# Substitutions in a minibinder against a Roadblock/LAMTOR2 domain

The starting design is a 69-residue minibinder that rests mainly its first and third helices against a Roadblock/LAMTOR2 domain-containing protein from a Thiotrichaceae bacterium.

Starting design: QSGAELLRSSILTHIAMVEAEGGLSPEAEKKLAKLKSLAAMNFTDKDVPKIAVEMVKTYSEILDELKKQ

Target: MDVTSEIVDKVTHQHHGQRAPDEVIAQILSALNGLKNDSDDIVAAIVTSSDGLPWAQVLPDNFDVKRFSAMSSAILALSITMAREAGRGDTKNLMVEADNGNIYVLQAGPTLLLTVFTKATTNMGLTLAHTRGAAEQIDQIKINYDATQS

Folding the sequences together gives this model.
């Protein structure tokens, strides 16, 4: 018996079966649709747990949500490490500026992550502001839900 | 929460997601075993750049194997 595999299997079993609550998913989807309607530049948006489990998304066809959700949690982990080692404190958000658009990775409270993909735009400030508003809305949805589970 | 703590949690979450798929090919099982070995490592913040790359690469390979099914 592989002791390493047994230990990981035990810890993984404790994670298995954890799902986003359906009520929370529905409200987050409404927020993402609102974000997309308010910002013509937004192509896709994904909400995950901070560790990369997909909760809700608004995506074009053939978008690889699982791959990008994993990338979002990994780049967040790297960013947290980088910011703290450089003495910058807590990570707020990340932006990847690319030729055909941008990617924003924002924390939506302590447990959720909002990743947004945009087409190329001249108004990155406005799009980021809308994305921050959505992240705050998503955080509030989770806070409100958690308050009902006491 | 440190970057290392988050990365370990992410690896464990993605292991759970893969195991929920079921019916893995032998190639996908090998890559799942690699994810499990990463989760079992006693890595720290200094290792996060290397481990983050390995996690994303390994998980992406599992996704590619799942698409072949």
């Amino acid at each position: 018996m592989d002791v390493t595999s047994e230990i990981v299997d035990k810890v993984t079993h404790q994670h298995h079966g954890q799902r986003a609550p359906d009520e929370v998913i529905a409200q987050i989807l409404s927020a993402l649709n609102g974000l997309k309607n308010d910002s013509d530049d937004i192509v896709a948006a994904i909400v995950t747990s901070s560790d990369g489990l997909p909760w809700a998304q608004v995506l074009p066809d053939n978008f690889d949500v699982k791959r990008f959700s994993a990338m979002s949690s990994a780049i967040l982990a790297l960013s947290i490490t980088m910011a703290r080692e450089a003495g910058r404190g807590d990570t707020k958000n990340l932006m990847v500026e690319a030729d055909n658009g941008n990617i924003y990775v924002l924390q939506a409270g302590p447990t959720l992550l909002l990743t947004v993909f945009t087409k190329a735009t001249t108004n990155m400030g406005l799009t980021l502001a809308h994305t921050r508003g959505a992240a705050e809305q998503i955080d509030q949805i989770k806070i409100n839900y958690d308050a009902t589970q006491s | 929460q440190s970057g290392a703590e988050l990365l370990r949690s992410s690896i464990l979450t993605h292991i759970a997601m893969v195991e929920a798929e079921g019916g893995l090919s032998p190639e996908a099982e090998k890559k799942l075993a690699k994810l499990k070995s990463l989760a079992a490592m006693n890595f720290t913040d200094k290792d996060v750049p290397k481990i983050a790359v390995e996690m994303v690469k390994t998980y992406s390979e599992i996704l590619d194997e799942l698409k072949k099914q």

Binder helix 1 runs along the target's S50–P54 loop, helix 3 follows the helical stretch from target K66 to L78, and helix 2 approaches target V8 and D9. All structures and outcomes here come from computational predictions of the interface, not from measurements. Each variant makes substitutions in the binder and is compared with the parent sequence, the best design so far.

## Variant 1

Q: What do D45H and M55F, both in helix 3, do?

A: The calculation favors them. H45 rests against target E85, which D45 only grazed, plausibly easing repulsion between acids. M55 hardly reached target A70, whereas F55 covers A70 and A74, whose small side chains may leave room for a ring. Either substitution could be responsible, and both enter the parent sequence.

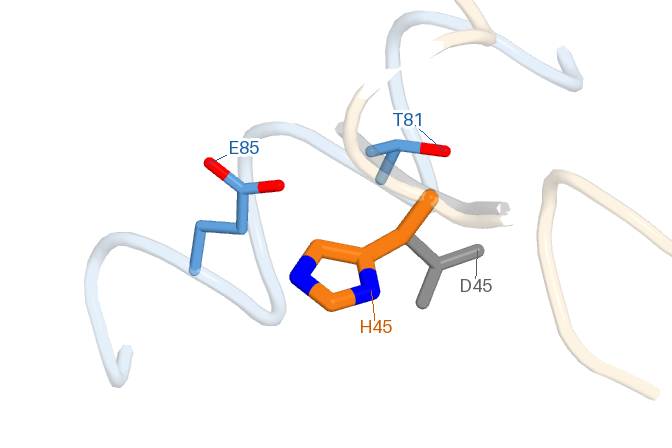
D45H beside target T81 and E85, with the old side chain gray, the new one orange and target residues blue. Each close-up shows one of several predicted models, with close polar atoms joined by dashes; some don't hold up in repeat predictions, and the text doesn't count them.

## Variant 2

Q: How do K36E in helix 2 and L63F in helix 3 fare?

A: They are strongly disfavored by the calculation. K36E replaces a salt bridge to target D9 with a potentially repulsive charge. F63 keeps the leucine's contact with target K66 but not R67, which also loses its hydrogen bond to the binder's S60 side chain. The parent sequence stands.

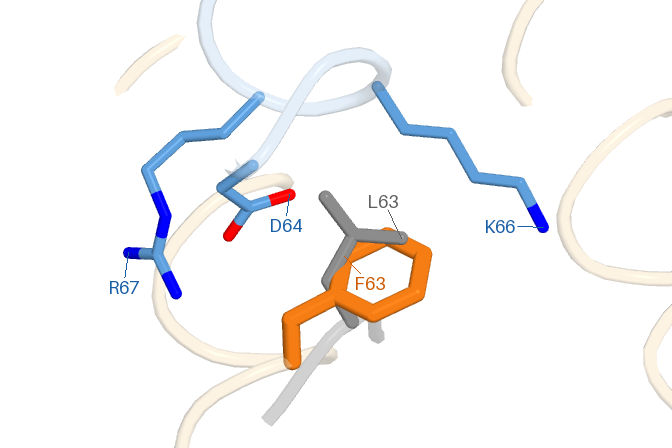
L63F with target D64, K66 and R67.

## Variant 3

Q: What follows from S10N and E21R in helix 1?

A: By the model, this variant is less likely to bind, and it is dropped. N10 still hydrogen-bonds to target S73, but trades a bond to the backbone of target D51 for one to that of A70. R21 loses the salt bridge to target K66, as expected when both residues are positive.

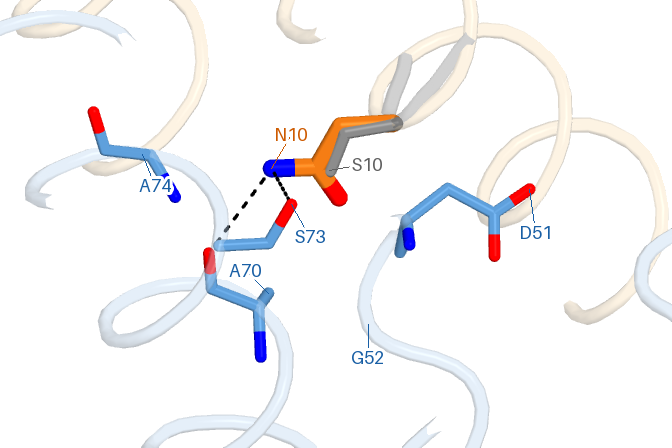
S10N among target D51, A70 and S73.

## Variant 4

Q: How do L6Q and S9R in helix 1 compare with the parent sequence?

A: The pair is computed to be unfavorable and is not kept. L6 nestles among target S50, D51, L76 and A77. Glutamine keeps the A77 contact and adds hydrogen bonds to the target backbone, which may not repay the lost nonpolar packing. R9 reaches target H15 but gives up the serine's hydrogen bond to D51.

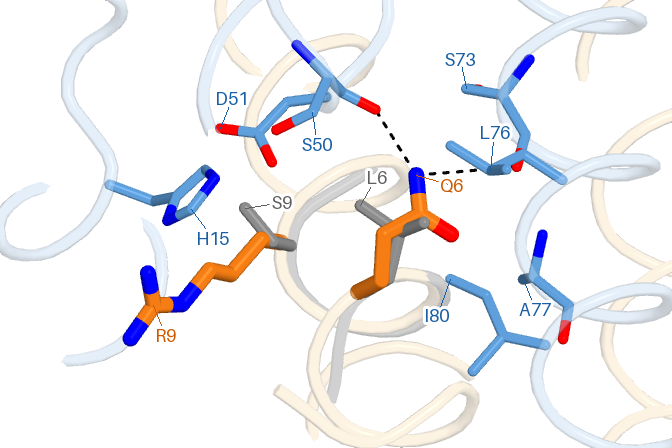
L6Q and S9R with target H15, S50, D51, L76 and A77.

## Variant 5

Q: What happens with D64A and K67L, near the end of helix 3?

A: Binding becomes much less likely, by the model, so neither is retained. In the parent sequence, binder D64 pairs with target R67, and binder K67 with target D64. Nonpolar replacements cannot form these salt bridges, a plausible cause, but the variant cannot be placed reliably and its contacts are unknown.

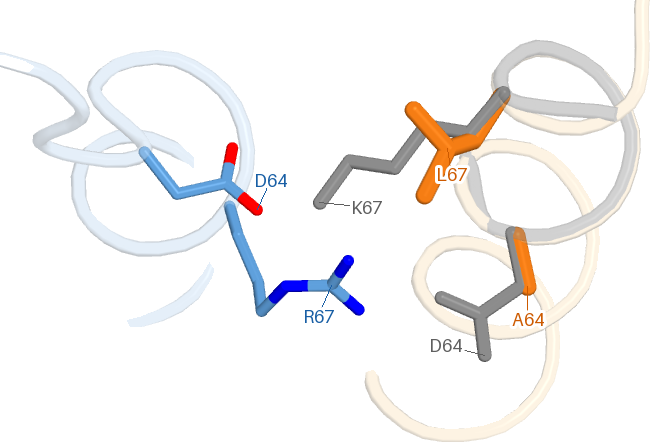
D64A and K67L, overlaid on the earlier design's pose, with target D64 and R67.

## Variant 6

Q: What is the effect of S10T in helix 1 with S60G in helix 3?

A: It is computed to be favorable, and both join the parent sequence. T10 lies against target D51 and S73 without the serine's hydrogen bonds, while G60 gives up hydrogen bonding to target R67. The threonine's extra methyl may improve the fit, but the contacts do not readily explain the gain.

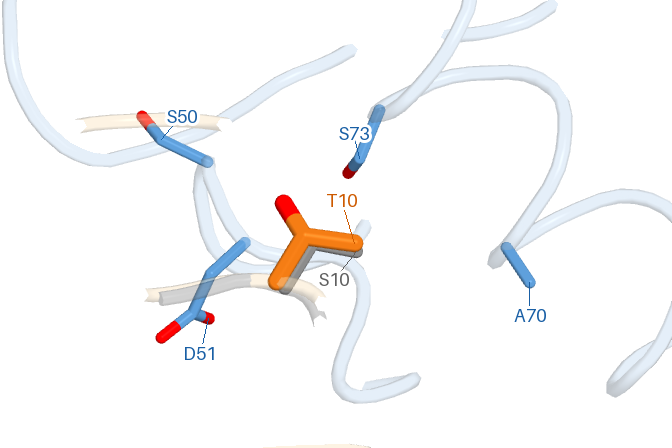
S10T amid target S50, D51, A70 and S73.

## Variant 7

Q: How does the design respond to A40I in helix 2 and G60P in helix 3?

A: The calculation disfavors the pair, leaving the parent sequence unchanged. I40 gains contact with target T4 and V8, and P60 with target R67, but binder V56 loses target M71. Proline lacks the backbone NH that a helix uses, so distortion may outweigh the added contact.

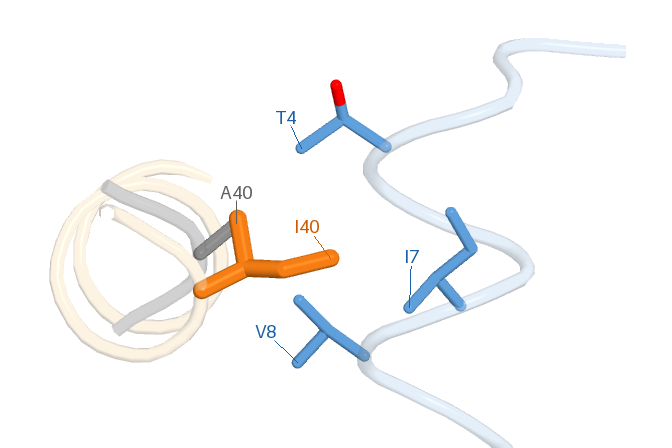
A40I near target T4, I7 and V8.

## Variant 8

Q: What comes of E21V in helix 1 and A40P in helix 2?

A: The result is computed to be highly unfavorable and is discarded. Valine cannot keep the salt bridge to target K66, and P40, with no lasting target contact, may strain its helix. Binder L6, L12 and T13 also lose packing against target D51, H15 and L53, respectively.

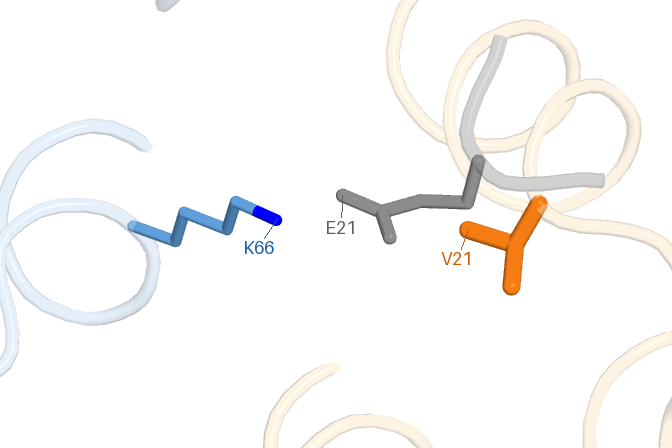
E21V with target K66.

## Variant 9

Q: What about Q1W at the N-terminus and V56F in helix 3?

A: The model makes this variant much less likely to bind, and it is set aside. W1 meets target S50, and its backbone hydrogen-bonds to target R84. F56 keeps the valine's contact with target M71 and adds A74 and I75. These gains do not explain the outcome, though the rings may be too bulky.

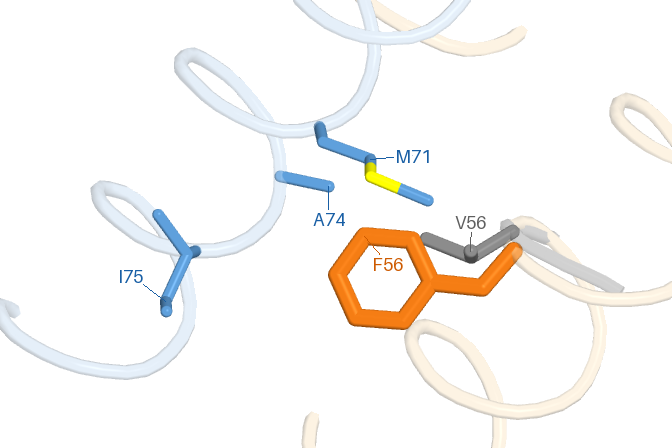
V56F against target M71, A74 and I75.

## Variant 10

Q: What do L6I and L12I do in helix 1?

A: They are disfavored by the calculation and not carried forward. I12 touches target V11 and H15 just as leucine did, but I6 retains only target A77, losing S50, D51 and L76. This suggests that shape matters at position 6, where a side chain branching nearer the backbone may fill the site less well.

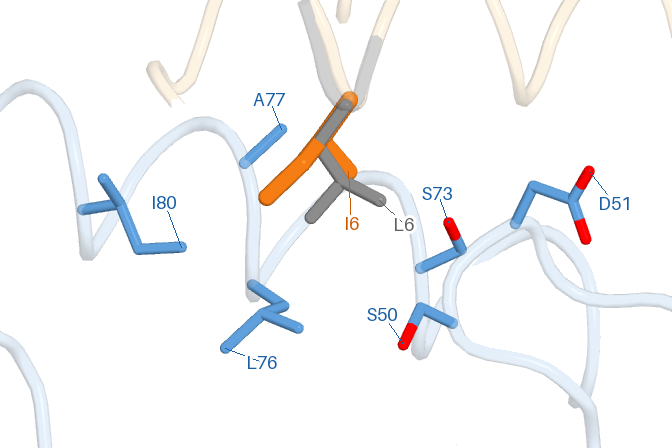
L6I with target S50, D51, L76 and A77.

## Variant 11

Q: How do K46Y and D64Q, at opposite ends of helix 3, turn out?

A: The calculation strongly disfavors them, and the parent sequence stays. K46 had no stable target partner, and Y46 only brushes target E85. Neutral Q64 loses the salt bridge to target R67, which, alongside variant 5, suggests that the negative charge matters here.

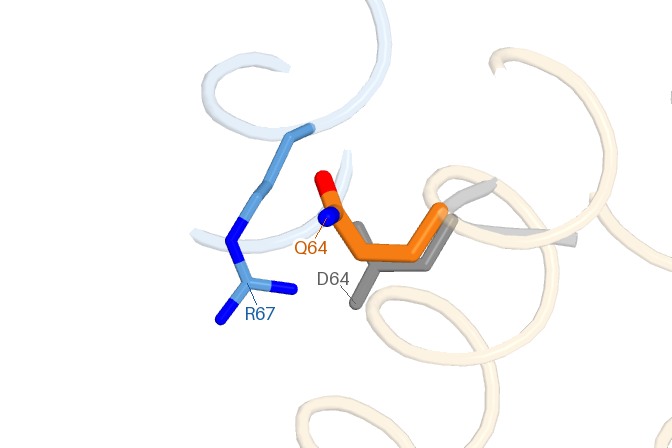
Binder D64Q with target R67.

## Variant 12

Q: What results from F55L and Y59R in helix 3?

A: This variant is far less likely to bind, by the model, and is dropped. The original rings cover target A70 and A74, which their replacements only skim, and binder H14 loses its packing with target G52. R59 also brings positive charge near target K66, where it is probably repelled.

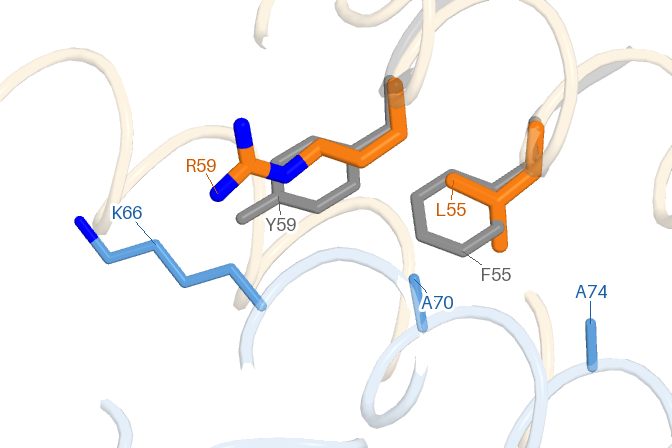
F55L and Y59R beside target K66, A70 and A74.

## Variant 13

Q: Where do L7K in helix 1 and K36N in helix 2 lead?

A: They are computed to be very unfavorable, and neither is kept. K7 loses a faint contact with target A77, and N36 loses the salt bridge to target D9. The binder repositions: its N-terminal residues find new partners, but L6 leaves target S50, D51 and L76, apparently a poor exchange.

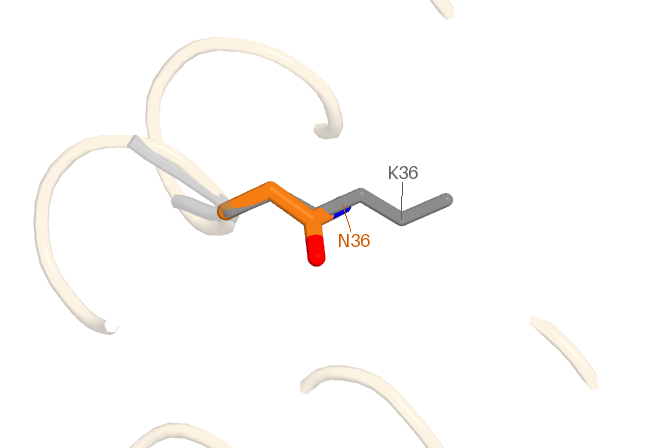
K36N, with the old binder overlaid on the new pose and no target residue close enough to draw.

## Variant 14

Q: How do S9M and E21W in helix 1 perform?

A: The pair is heavily disfavored by the calculation and is discarded. M9 lacks the hydroxyl that bonded to target D51, and W21 leans on target K66 without pairing its charge. Binder T10, L12 and M17 also shed contacts, so the added bulk may unsettle the helix's fit.

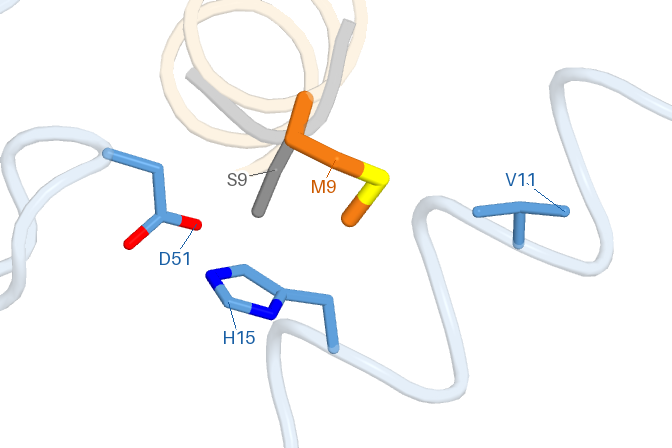
S9M near target V11, H15 and D51.

## Variant 15

Q: What is the outcome of S2A in the N-terminal loop and P49R in helix 3?

A: By the model, binding is much less likely, so the parent sequence remains. Position 2 only grazes the target either way, and R49 touches target L78 as proline did. The contacts offer little explanation, though proline may help shape the start of helix 3.

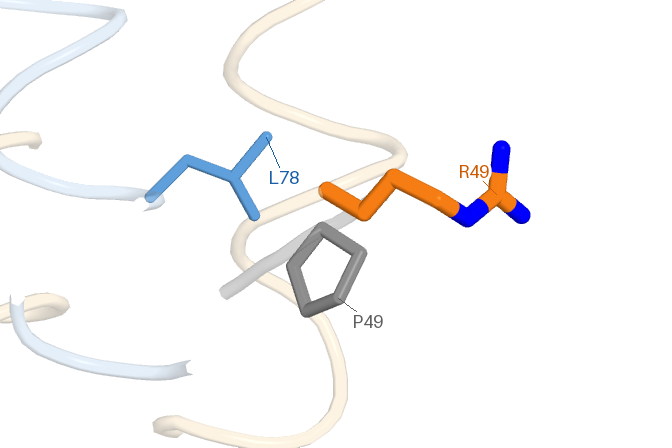
P49R beside target L78.

## Variant 16

Q: What changes with E21F in helix 1 and A39E in helix 2?

A: The variant is computed to be strongly unfavorable and is not adopted. F21 forfeits the salt bridge to target K66, and E39 loses the alanine's light touch on target V8. Binder T13 also loses target L53, and binder M17 loses target P54 and K66, suggesting a looser helix 1.

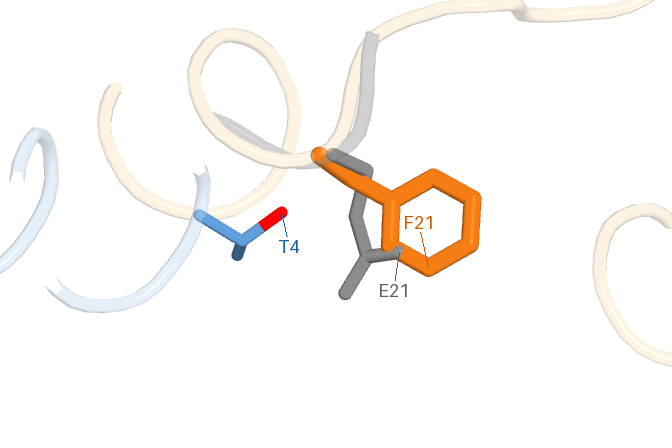
E21F, with the old binder overlaid on the new pose and target T4 drawn.

## What this target wants

The best design overall is variant 6, which carries S10T, D45H, M55F and S60G and has a confidently predicted interface.

Final design: QSGAELLRSTILTHIAMVEAEGGLSPEAEKKLAKLKSLAAMNFTHKDVPKIAVEFVKTYGEILDELKKQ

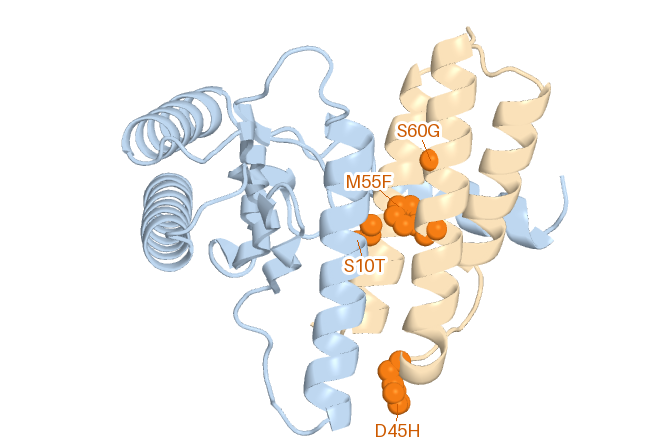
The final complex, with the target pale blue, the binder pale orange and side chains that differ from the start as orange spheres.

Because substitutions come in pairs, preferences at single positions are inferences. Around target D51, the predictions favor leucine at binder position 6 and small hydroxyl-bearing residues, serine at 9 and threonine at 10. Over target A70 and A74, they favor the aromatic binder residues F55 and Y59. Binder H45 and G60 belong to favored pairs, but their own contributions are unknown.

Around this center, the predictions favor complementary charges: binder E21 with target K66, binder K36 with target D9, and binder D64 with target R67. Every variant that replaces one of these binder residues is disfavored. The calculations also argue against proline at binder positions 40 and 60, arginine at 49, and large rings at 1 and 56 together, even where such changes keep or add contacts.